Interviewer: The target is the molybdopterin synthase sulfur carrier subunit from Alphaproteobacteria: MRLLYFAWIRQQTGIGEEEVPLPTGISDVSGLIEWLRERDANFSTALEDISALRVAVNQEFATFDTKITDRDEVALFPPMTGG

The starting nanobody, numbered sequentially along its chain, is: EVQLVESGGGLVQPGGSLRLSCAASGRDSSPDFMAWYRQAPGKGRELVAGILFNFLPLYADSVKGRFTISRDNAKNTLYLQMNSLRPEDTAVYYCAANYNKGYYIDFEDEGYYDYWGQGTLVTVSS

Predicted structure:
Amino acid sequence: MRLLYFAWIRQQTGIGEEEVPLPTGISDVSGLIEWLRERDANFSTALEDISALRVAVNQEFATFDTKITDRDEVALFPPMTGG
Amino acid sequence: EVQLVESGGGLVQPGGSLRLSCAASGRDSSPDFMAWYRQAPGKGRELVAGILFNFLPLYADSVKGRFTISRDNAKNTLYLQMNSLRPEDTAVYYCAANYNKGYYIDFEDEGYYDYWGQGTLVTVSS
């Protein structure tokens, strides 16, 4: 699967883009985030507060309950403020 | 250091179309968020459209369905396709970019954007 990290998330993780196999037993964005938090201290810090994160799956706004497969592209970015 | 250069403005009749371009230069990295603003004579600057990366567009209500924002990250170029133009779309159009600043995305706040272009004039008149 393809993972994209933007803005302060890219800065904190140290990478903007990667391809990784989706781990067995993970089927939604929430599970993916839990797995990513366990990679190292930078990922743990970047992904600690889910309320500070937004997600897109295959270039469409998504939720953390959105189902994913190994073929999907998942992007993580900051919240947007509305006016 | 960073430069944003708009082009594609001009005179067009009501109902016509224009495509604006904004070339970004002076940095190796691409900005995370880019936007088009416009300023009509005697008025404040207002958001027209923004795009997160190359795929998550946002539009002001006044242009939804008529304008399309897009981006070519390989060319580091932002576009605005303007269709069904009206006289009230007459303005100087500005390109703006944020290069990874801020904890949240605040697309309606002019202070969110680090860099601004010089503007390109669009006139919609008979």
């Amino acid at each position: 699967m393809r993972l994209l990290y933007f803005a302060w998330i890219r800065q904190q993780t140290g990478i903007g883009e990667e391809e990784v196999p989706l781990p067995t037993g993970i089927s939604d964005v929430s599970g993916l985030i839990e797995w990513l938090r366990e990679r190292d201290a930078n990922f743990s810090t970047a992904l600690e507060d889910i309320s500070a994160l937004r997600v897109a799956v295959n270039q469409e706004f998504a939720t953390f309950d959105t189902k994913i497969t190994d073929r999907d592209e998942v992007a993580l970015f900051p919240p947007m403020t509305g006016g | 250091e960073v430069q944003l250069v708009e082009s594609g403005g001009g005179l067009v009749q009501p109902g016509g179309s224009l495509r604006l371009s904004c070339a970004a230069s002076g940095r190796d990295s691409s900005p995370d968020f880019m936007a088009w603003y416009r300023q009509a004579p005697g008025k404040g600057r207002e958001l027209v459209a923004g795009i997160l990366f190359n795929f998550l567009p946002l539009y002001a209500d006044s242009v939804k369905g008529r304008f399309t924002i897009s981006r070519d990250n390989a060319k580091n170029t932002l576009y605005l396709q303007m269709n069904s133009l009206r006289p009230e779309d007459t303005a100087v159009y500005y390109c703006a970019a944020n290069y990874n600043k801020g904890y949240y995305i605040d697309f309606e706040d002019e202070g969110y954007y680090d860099y601004w272009g010089q503007g390109t004039l669009v006139t919609v008149s008979s």

All structures and binding effects here are computed predictions, with nothing measured experimentally.

Is binding increased, decreased or unchanged by N100F in the nanobody?

Designer: Decreased, by prediction. Asn100 in the binder's CDR3 hydrogen-bonds to target Arg10 and, through its backbone, to target Gln11. The mutant cannot be placed reliably, but a phenyl ring plausibly suits this polar spot poorly.

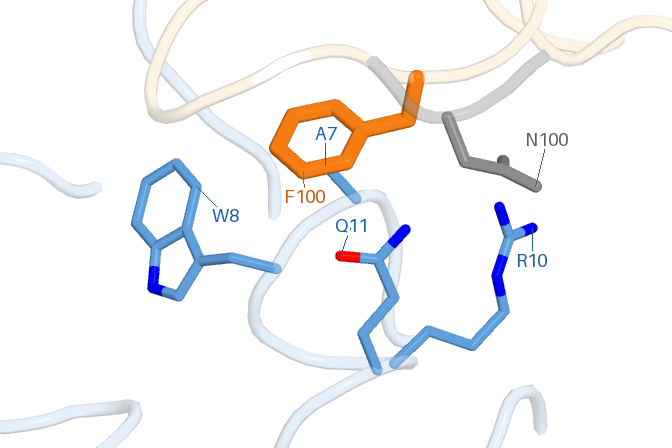
N100F beside target Arg10 and Gln11, with the old side chain gray, the new one orange and target residues blue. Here and below, any dashes link polar atoms that lie close in one sampled model; some don't hold up in repeat predictions, and the text doesn't count them.

Interviewer: How does N100Y/I105L change binding?

Designer: It erodes predicted binding. Besides removing the Asn100 amide, it alters binder Ile105, which lies against target Pro78 and Met80 and pairs its backbone with target Pro79 and Thr81. The new arrangement is uncertain, and either replacement could be responsible.

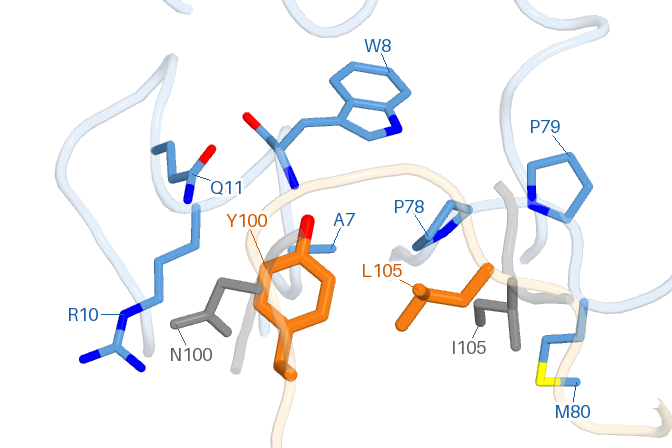
N100Y/I105L with target Arg10, Gln11 and Pro78 to Met80.

Interviewer: What would you expect L56T/D106I to do to binding strength?

Designer: Probably strengthen it, so this becomes the parent sequence for the next mutant. In CDR2, Thr56 keeps leucine's contact with target Phe61, loses target Phe77 and gains a backbone hydrogen bond with target Gln59, while binder Phe55 now reaches both rings. Ile106 trades aspartate's hydrogen bond to target Thr81 for packing against Thr81 and Gly83. Neither replacement can take the credit alone.

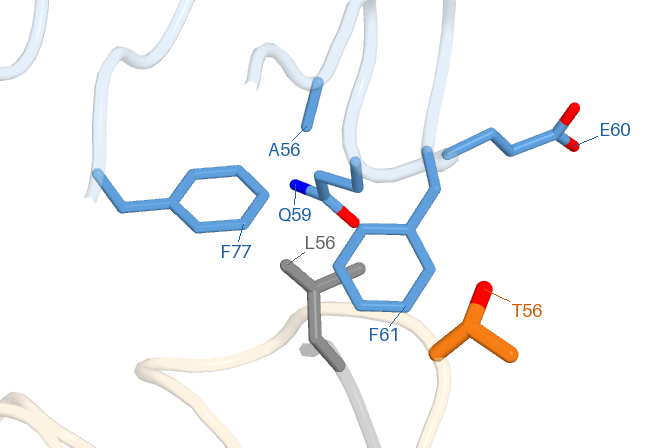
L56T with target Gln59, Phe61 and Phe77.

Interviewer: Is D32S/L52R/T56P affinity-enhancing, affinity-reducing or affinity-neutral?

Designer: Strongly affinity-reducing in the prediction, with no dependable pose. In the parent, Asp32 forms a salt bridge with target Arg10, Leu52 touches target Phe77, and Thr56 bonds to the backbone of target Gln59. Serine lacks the charge, arginine brings charge to a nonpolar patch, and proline constrains the backbone, so all three could contribute.

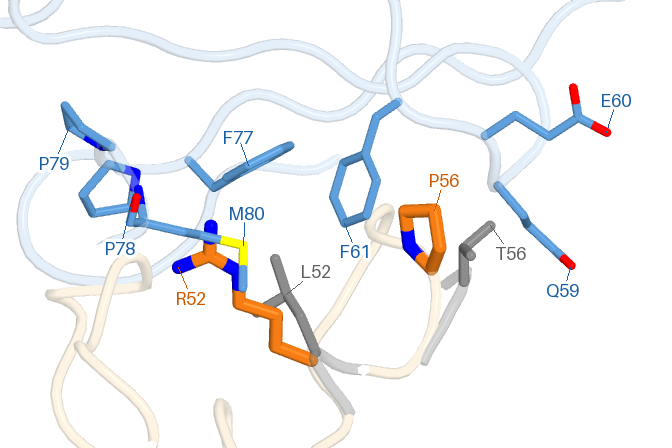
L52R and T56P laid onto the parent's pose, near target Gln59, Phe61 and Phe77.

Interviewer: Does L52D/N54D/Y103L make the binder stick better?

Designer: No, predicted binding is far worse. The original side chains rest against target Phe77, Gln59 and Trp8, respectively. Where the new ones sit is unclear, though a carboxylate beside the target's Phe77 ring would probably be costly to strip of water.

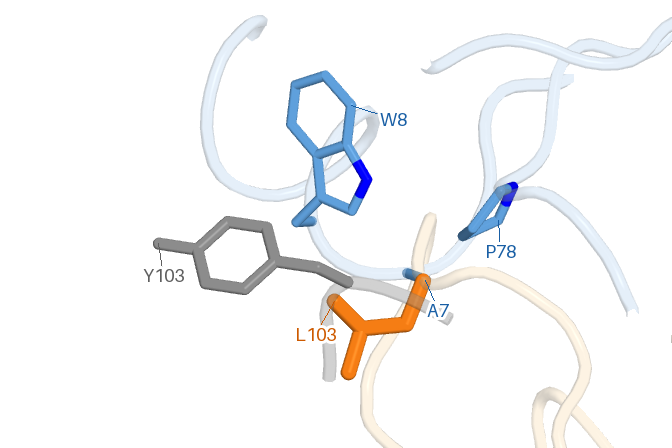
Y103L laid onto the parent's pose, near target Ala7, Trp8 and Pro78.

Interviewer: Does S29R/T56L/Y112L improve binding?

Designer: Yes, by prediction, and it becomes the parent sequence. Leu56 gives up threonine's backbone bond but spans target Glu60, Phe61, Phe77 and Met80, a largely hydrophobic surface that plausibly suits it. In CDR1, Ser29 has no steady contact, whereas Arg29 leans on target Arg10 despite their like charges. Binder position 112 makes no lasting contact either way. The individual effects remain unresolved.

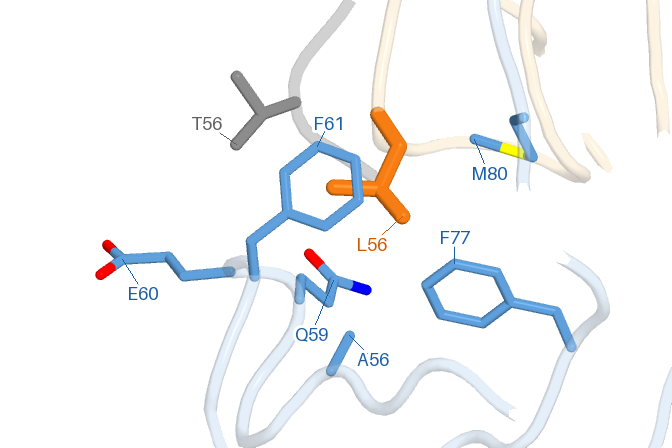
T56L with target Glu60, Phe61, Phe77 and Met80.

Interviewer: How would you classify binding after L56F?

Designer: Greatly decreased in the model, with no trustworthy placement. Phenylalanine is hydrophobic too, so I infer that its larger, rigid ring cannot fit against target Phe61, Phe77 and Met80 as leucine does.

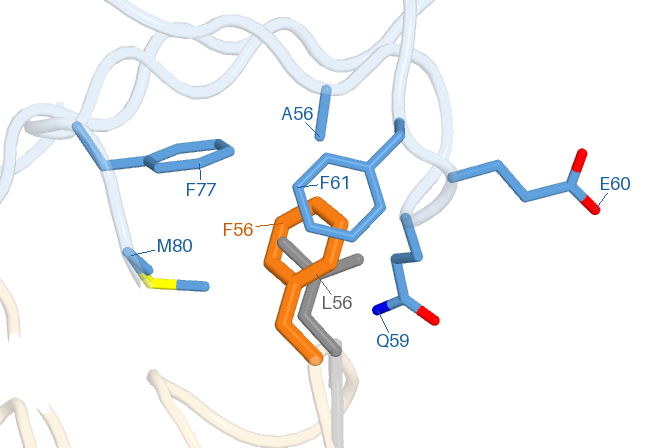
L56F laid onto the parent's pose, near target Phe61, Phe77 and Met80.

Interviewer: Briefly, what does I105F/F107L do?

Designer: It sharply erodes computed binding. Phe105 keeps isoleucine's contacts and adds target Ala7. Leu107 retains the backbone bond to target Thr81 but packs against Thr81 and Gly82 instead of Met80. Binder Leu56 also loses target Met80, so poorer coverage of that methionine may matter.

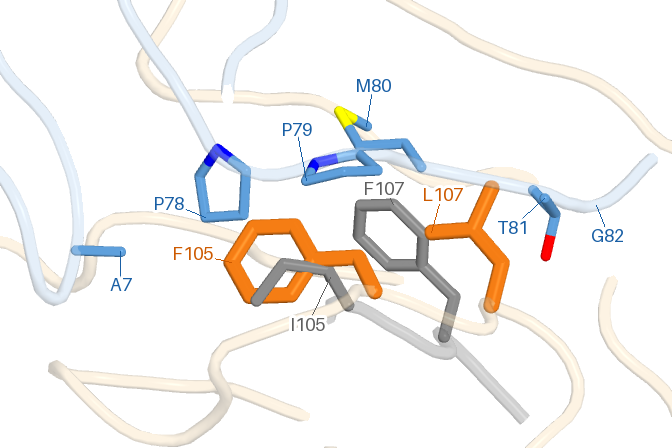
I105F/F107L with target Ala7 and Pro78 to Gly82.

Interviewer: What do you expect L52T to do to binding, if anything?

Designer: Probably weaken it greatly. Binder Leu52 nestles among target Phe6, Phe77 and Met80. The mutant's pose is unresolved, but threonine is shorter and more polar, and likely fills this hydrophobic cluster poorly.

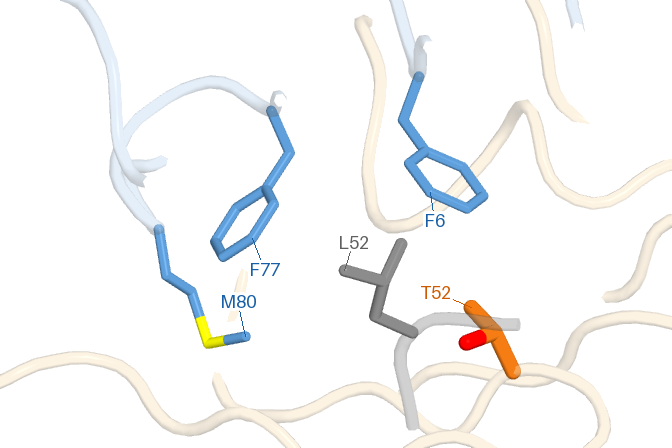
L52T with target Phe6, Phe77 and Met80.

Interviewer: How do you categorise F33W/I106H?

Designer: As affinity-reducing, by prediction. Binder Phe33 touches target Ala7 and Met80, while Trp33 holds no steady contact. His106 meets target Thr81 as isoleucine does. New CDR3 contacts with target Trp8 and Gln11 apparently fail to offset the losses, which include binder Asp32's hydrogen bond to target Ala7.

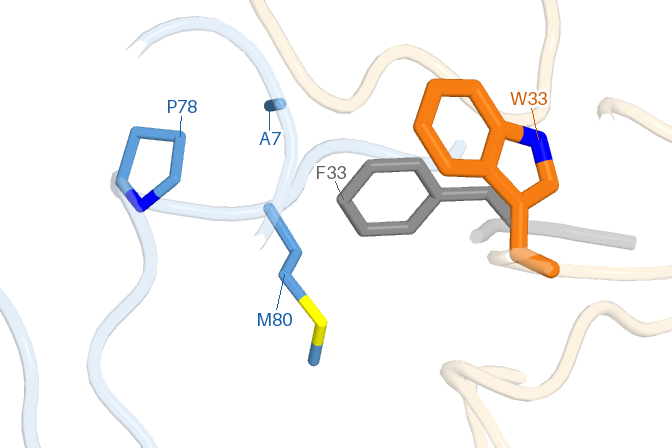
F33W with target Ala7, Pro78 and Met80.

Interviewer: In your view, does F55T make the binder stick better?

Designer: No, modelled binding is much worse. The binder's Phe55 ring lies across target Phe6, Gln59 and Ala75. Threonine probably cannot span that surface, although there is no reliable structure to confirm it.

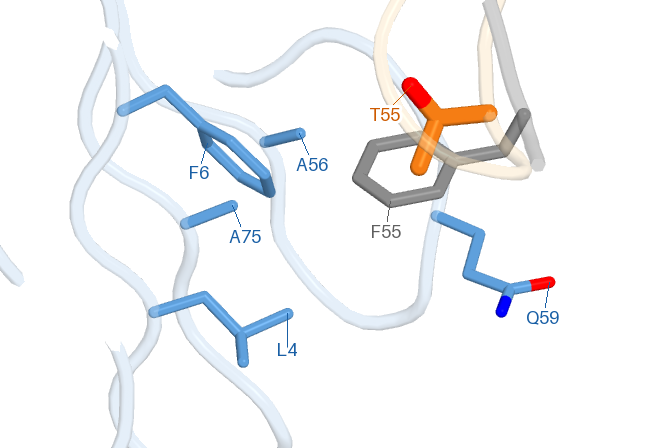
F55T laid onto the parent's pose, near target Phe6, Gln59 and Ala75.

Interviewer: Does Y103V improve binding?

Designer: No, it is predicted to make binding far worse. Both side chains touch target Trp8, and the only contact lost is between binder Phe55 and target Ala75. That hardly explains so large a drop, though tyrosine may offer tryptophan a broader face.

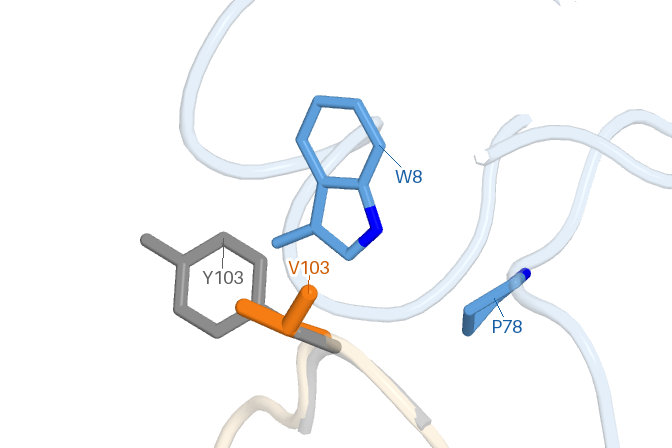
Y103V with target Trp8 and Pro78.

Interviewer: Is binding increased, decreased or unchanged with Y104V/F107T?

Designer: Greatly decreased, as computed. Binder Tyr104 rests on target Pro79, and binder Phe107 covers target Met80 while pairing backbones with Thr81. Shrinking both rings presumably removes packing along the target's tail, but the mutant's position is uncertain and the two effects are inseparable.

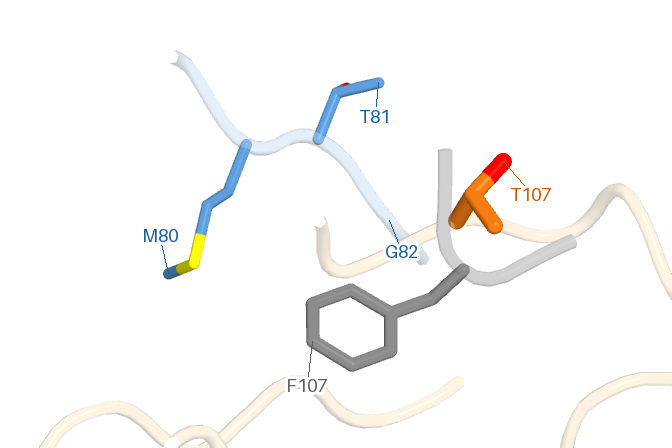
F107T laid onto the parent's pose, near target Met80, Thr81 and Gly82.

Interviewer: In short, how does N100D change binding?

Designer: It boosts predicted binding and joins the parent sequence. Asp100 keeps the backbone hydrogen bond to target Gln11 and loses asparagine's packing there, so contacts alone do not explain the gain. Its negative charge may complement nearby target Arg10, although no salt bridge appears.

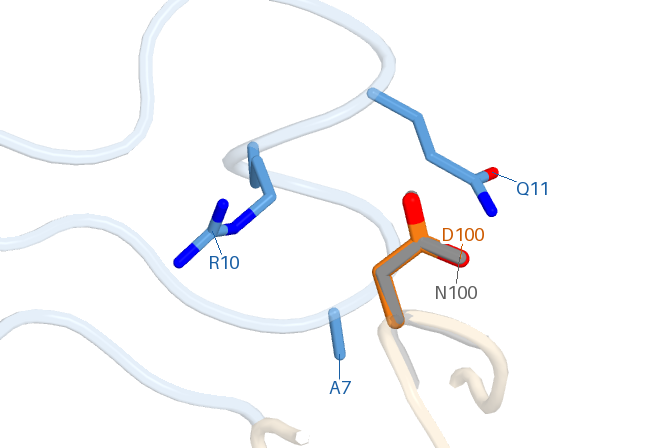
N100D with target Ala7, Arg10 and Gln11.

Interviewer: What would L52P/F55W/Y59P do to binding strength?

Designer: I expect it to weaken binding severely. Pro52 keeps target Met80 but loses Phe6 and Phe77. Trp55 keeps target Gln59 and exchanges Phe6 and Ala75 for Ala56. Lost aromatic packing is a plausible cause. Binder position 59 has no steady contact before or after, though proline could distort the backbone there.

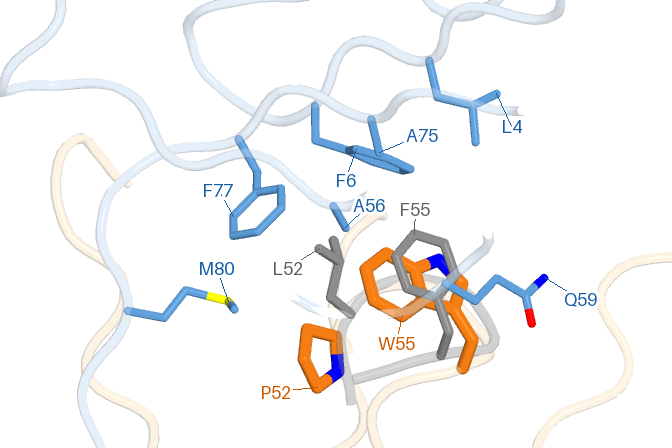
L52P and F55W with target Phe6, Ala56, Gln59, Phe77 and Met80.

Interviewer: Which affinity category fits D100Q?

Designer: Strongly affinity-reducing, by prediction. Gln100 loses the backbone bond to target Gln11 and finds no stable substitute. Together with the phenylalanine and tyrosine mutants, this suggests that the position prefers a short polar side chain, ideally a negative one.

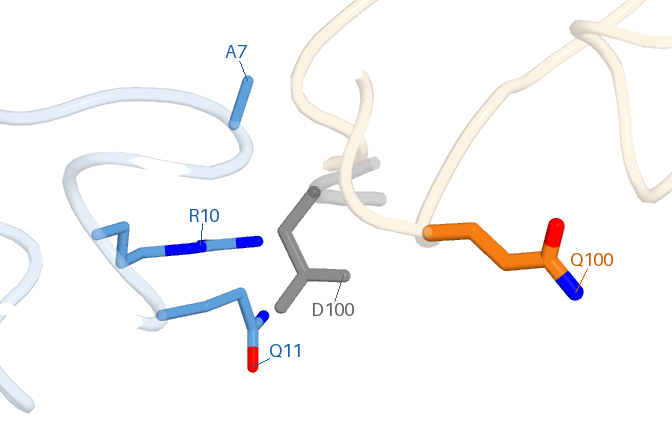
D100Q with target Ala7, Arg10 and Gln11.

Interviewer: Does the binder stick better with F55I?

Designer: No, computed binding is far worse, and no clear pose emerges. Isoleucine is nonpolar yet fares badly like threonine, suggesting that target Phe6, Gln59 and Ala75 favor the reach and flatness of a phenyl ring.

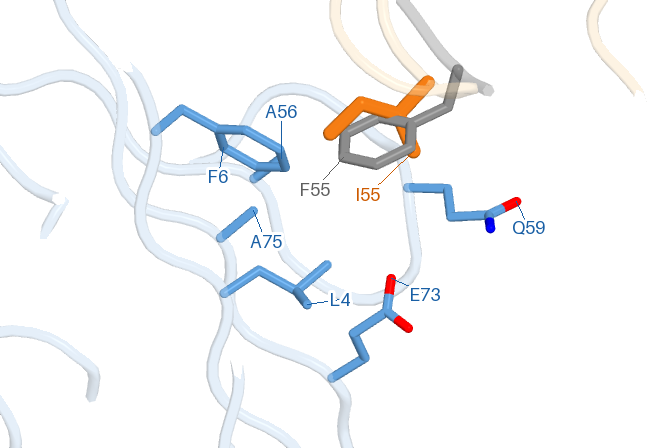
F55I laid onto the parent's pose, near target Phe6, Gln59 and Ala75.

Interviewer: Does L56I/F107L improve binding?

Designer: No, it makes predicted binding much worse. Ile56 retains target Phe77 but loses Glu60, Phe61 and Met80, perhaps because it branches closer to the backbone. Leu107 keeps its backbone bond but leaves target Met80 for Gly82. Both mutants containing F107L fare badly, though neither isolates it.

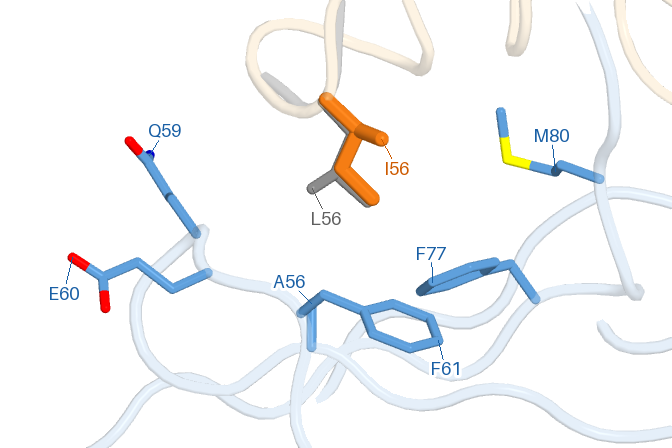
L56I with target Glu60, Phe61, Phe77 and Met80.

Interviewer: Which design ranks highest overall?

Designer: The one carrying S29R/N100D/D106I/Y112L, which has a confidently modelled interface and is predicted to bind far better than the start: EVQLVESGGGLVQPGGSLRLSCAASGRDRSPDFMAWYRQAPGKGRELVAGILFNFLPLYADSVKGRFTISRDNAKNTLYLQMNSLRPEDTAVYYCAANYDKGYYIIFEDEGLYDYWGQGTLVTVSS

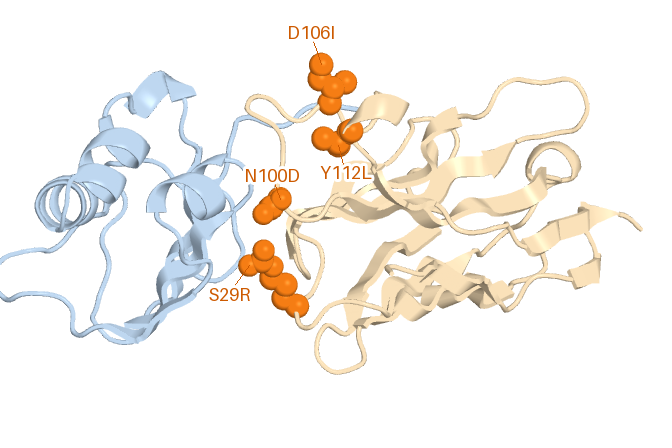
The whole final complex, with the target pale blue, the binder pale orange and side chains that differ from the start as orange spheres.

Interviewer: What does this target want from a binder?

Designer: The predictions favor closely fitted hydrophobic side chains in CDR2: Leu52 and Leu56 against target Phe77 and Met80, and Phe55 across target Phe6, Gln59 and Ala75. In CDR3, they favor a short, acidic Asp100 beside target Gln11 and an aromatic Tyr103 on target Trp8. Binder Tyr104, Ile105 and Phe107 hold the target's tail through packing and backbone pairing, while binder Asp32 and Phe33 meet target Ala7. Support for those residues, as for Arg29, Ile106 and Leu112, comes only from combined replacements.

In the binder, the predictions disfavor polar or charged residues at 52, a phenyl ring at 56, smaller branched side chains at 55 or 103, and longer ones at 100. They also argue against combinations that pull Leu56 or Phe107 away from target Met80.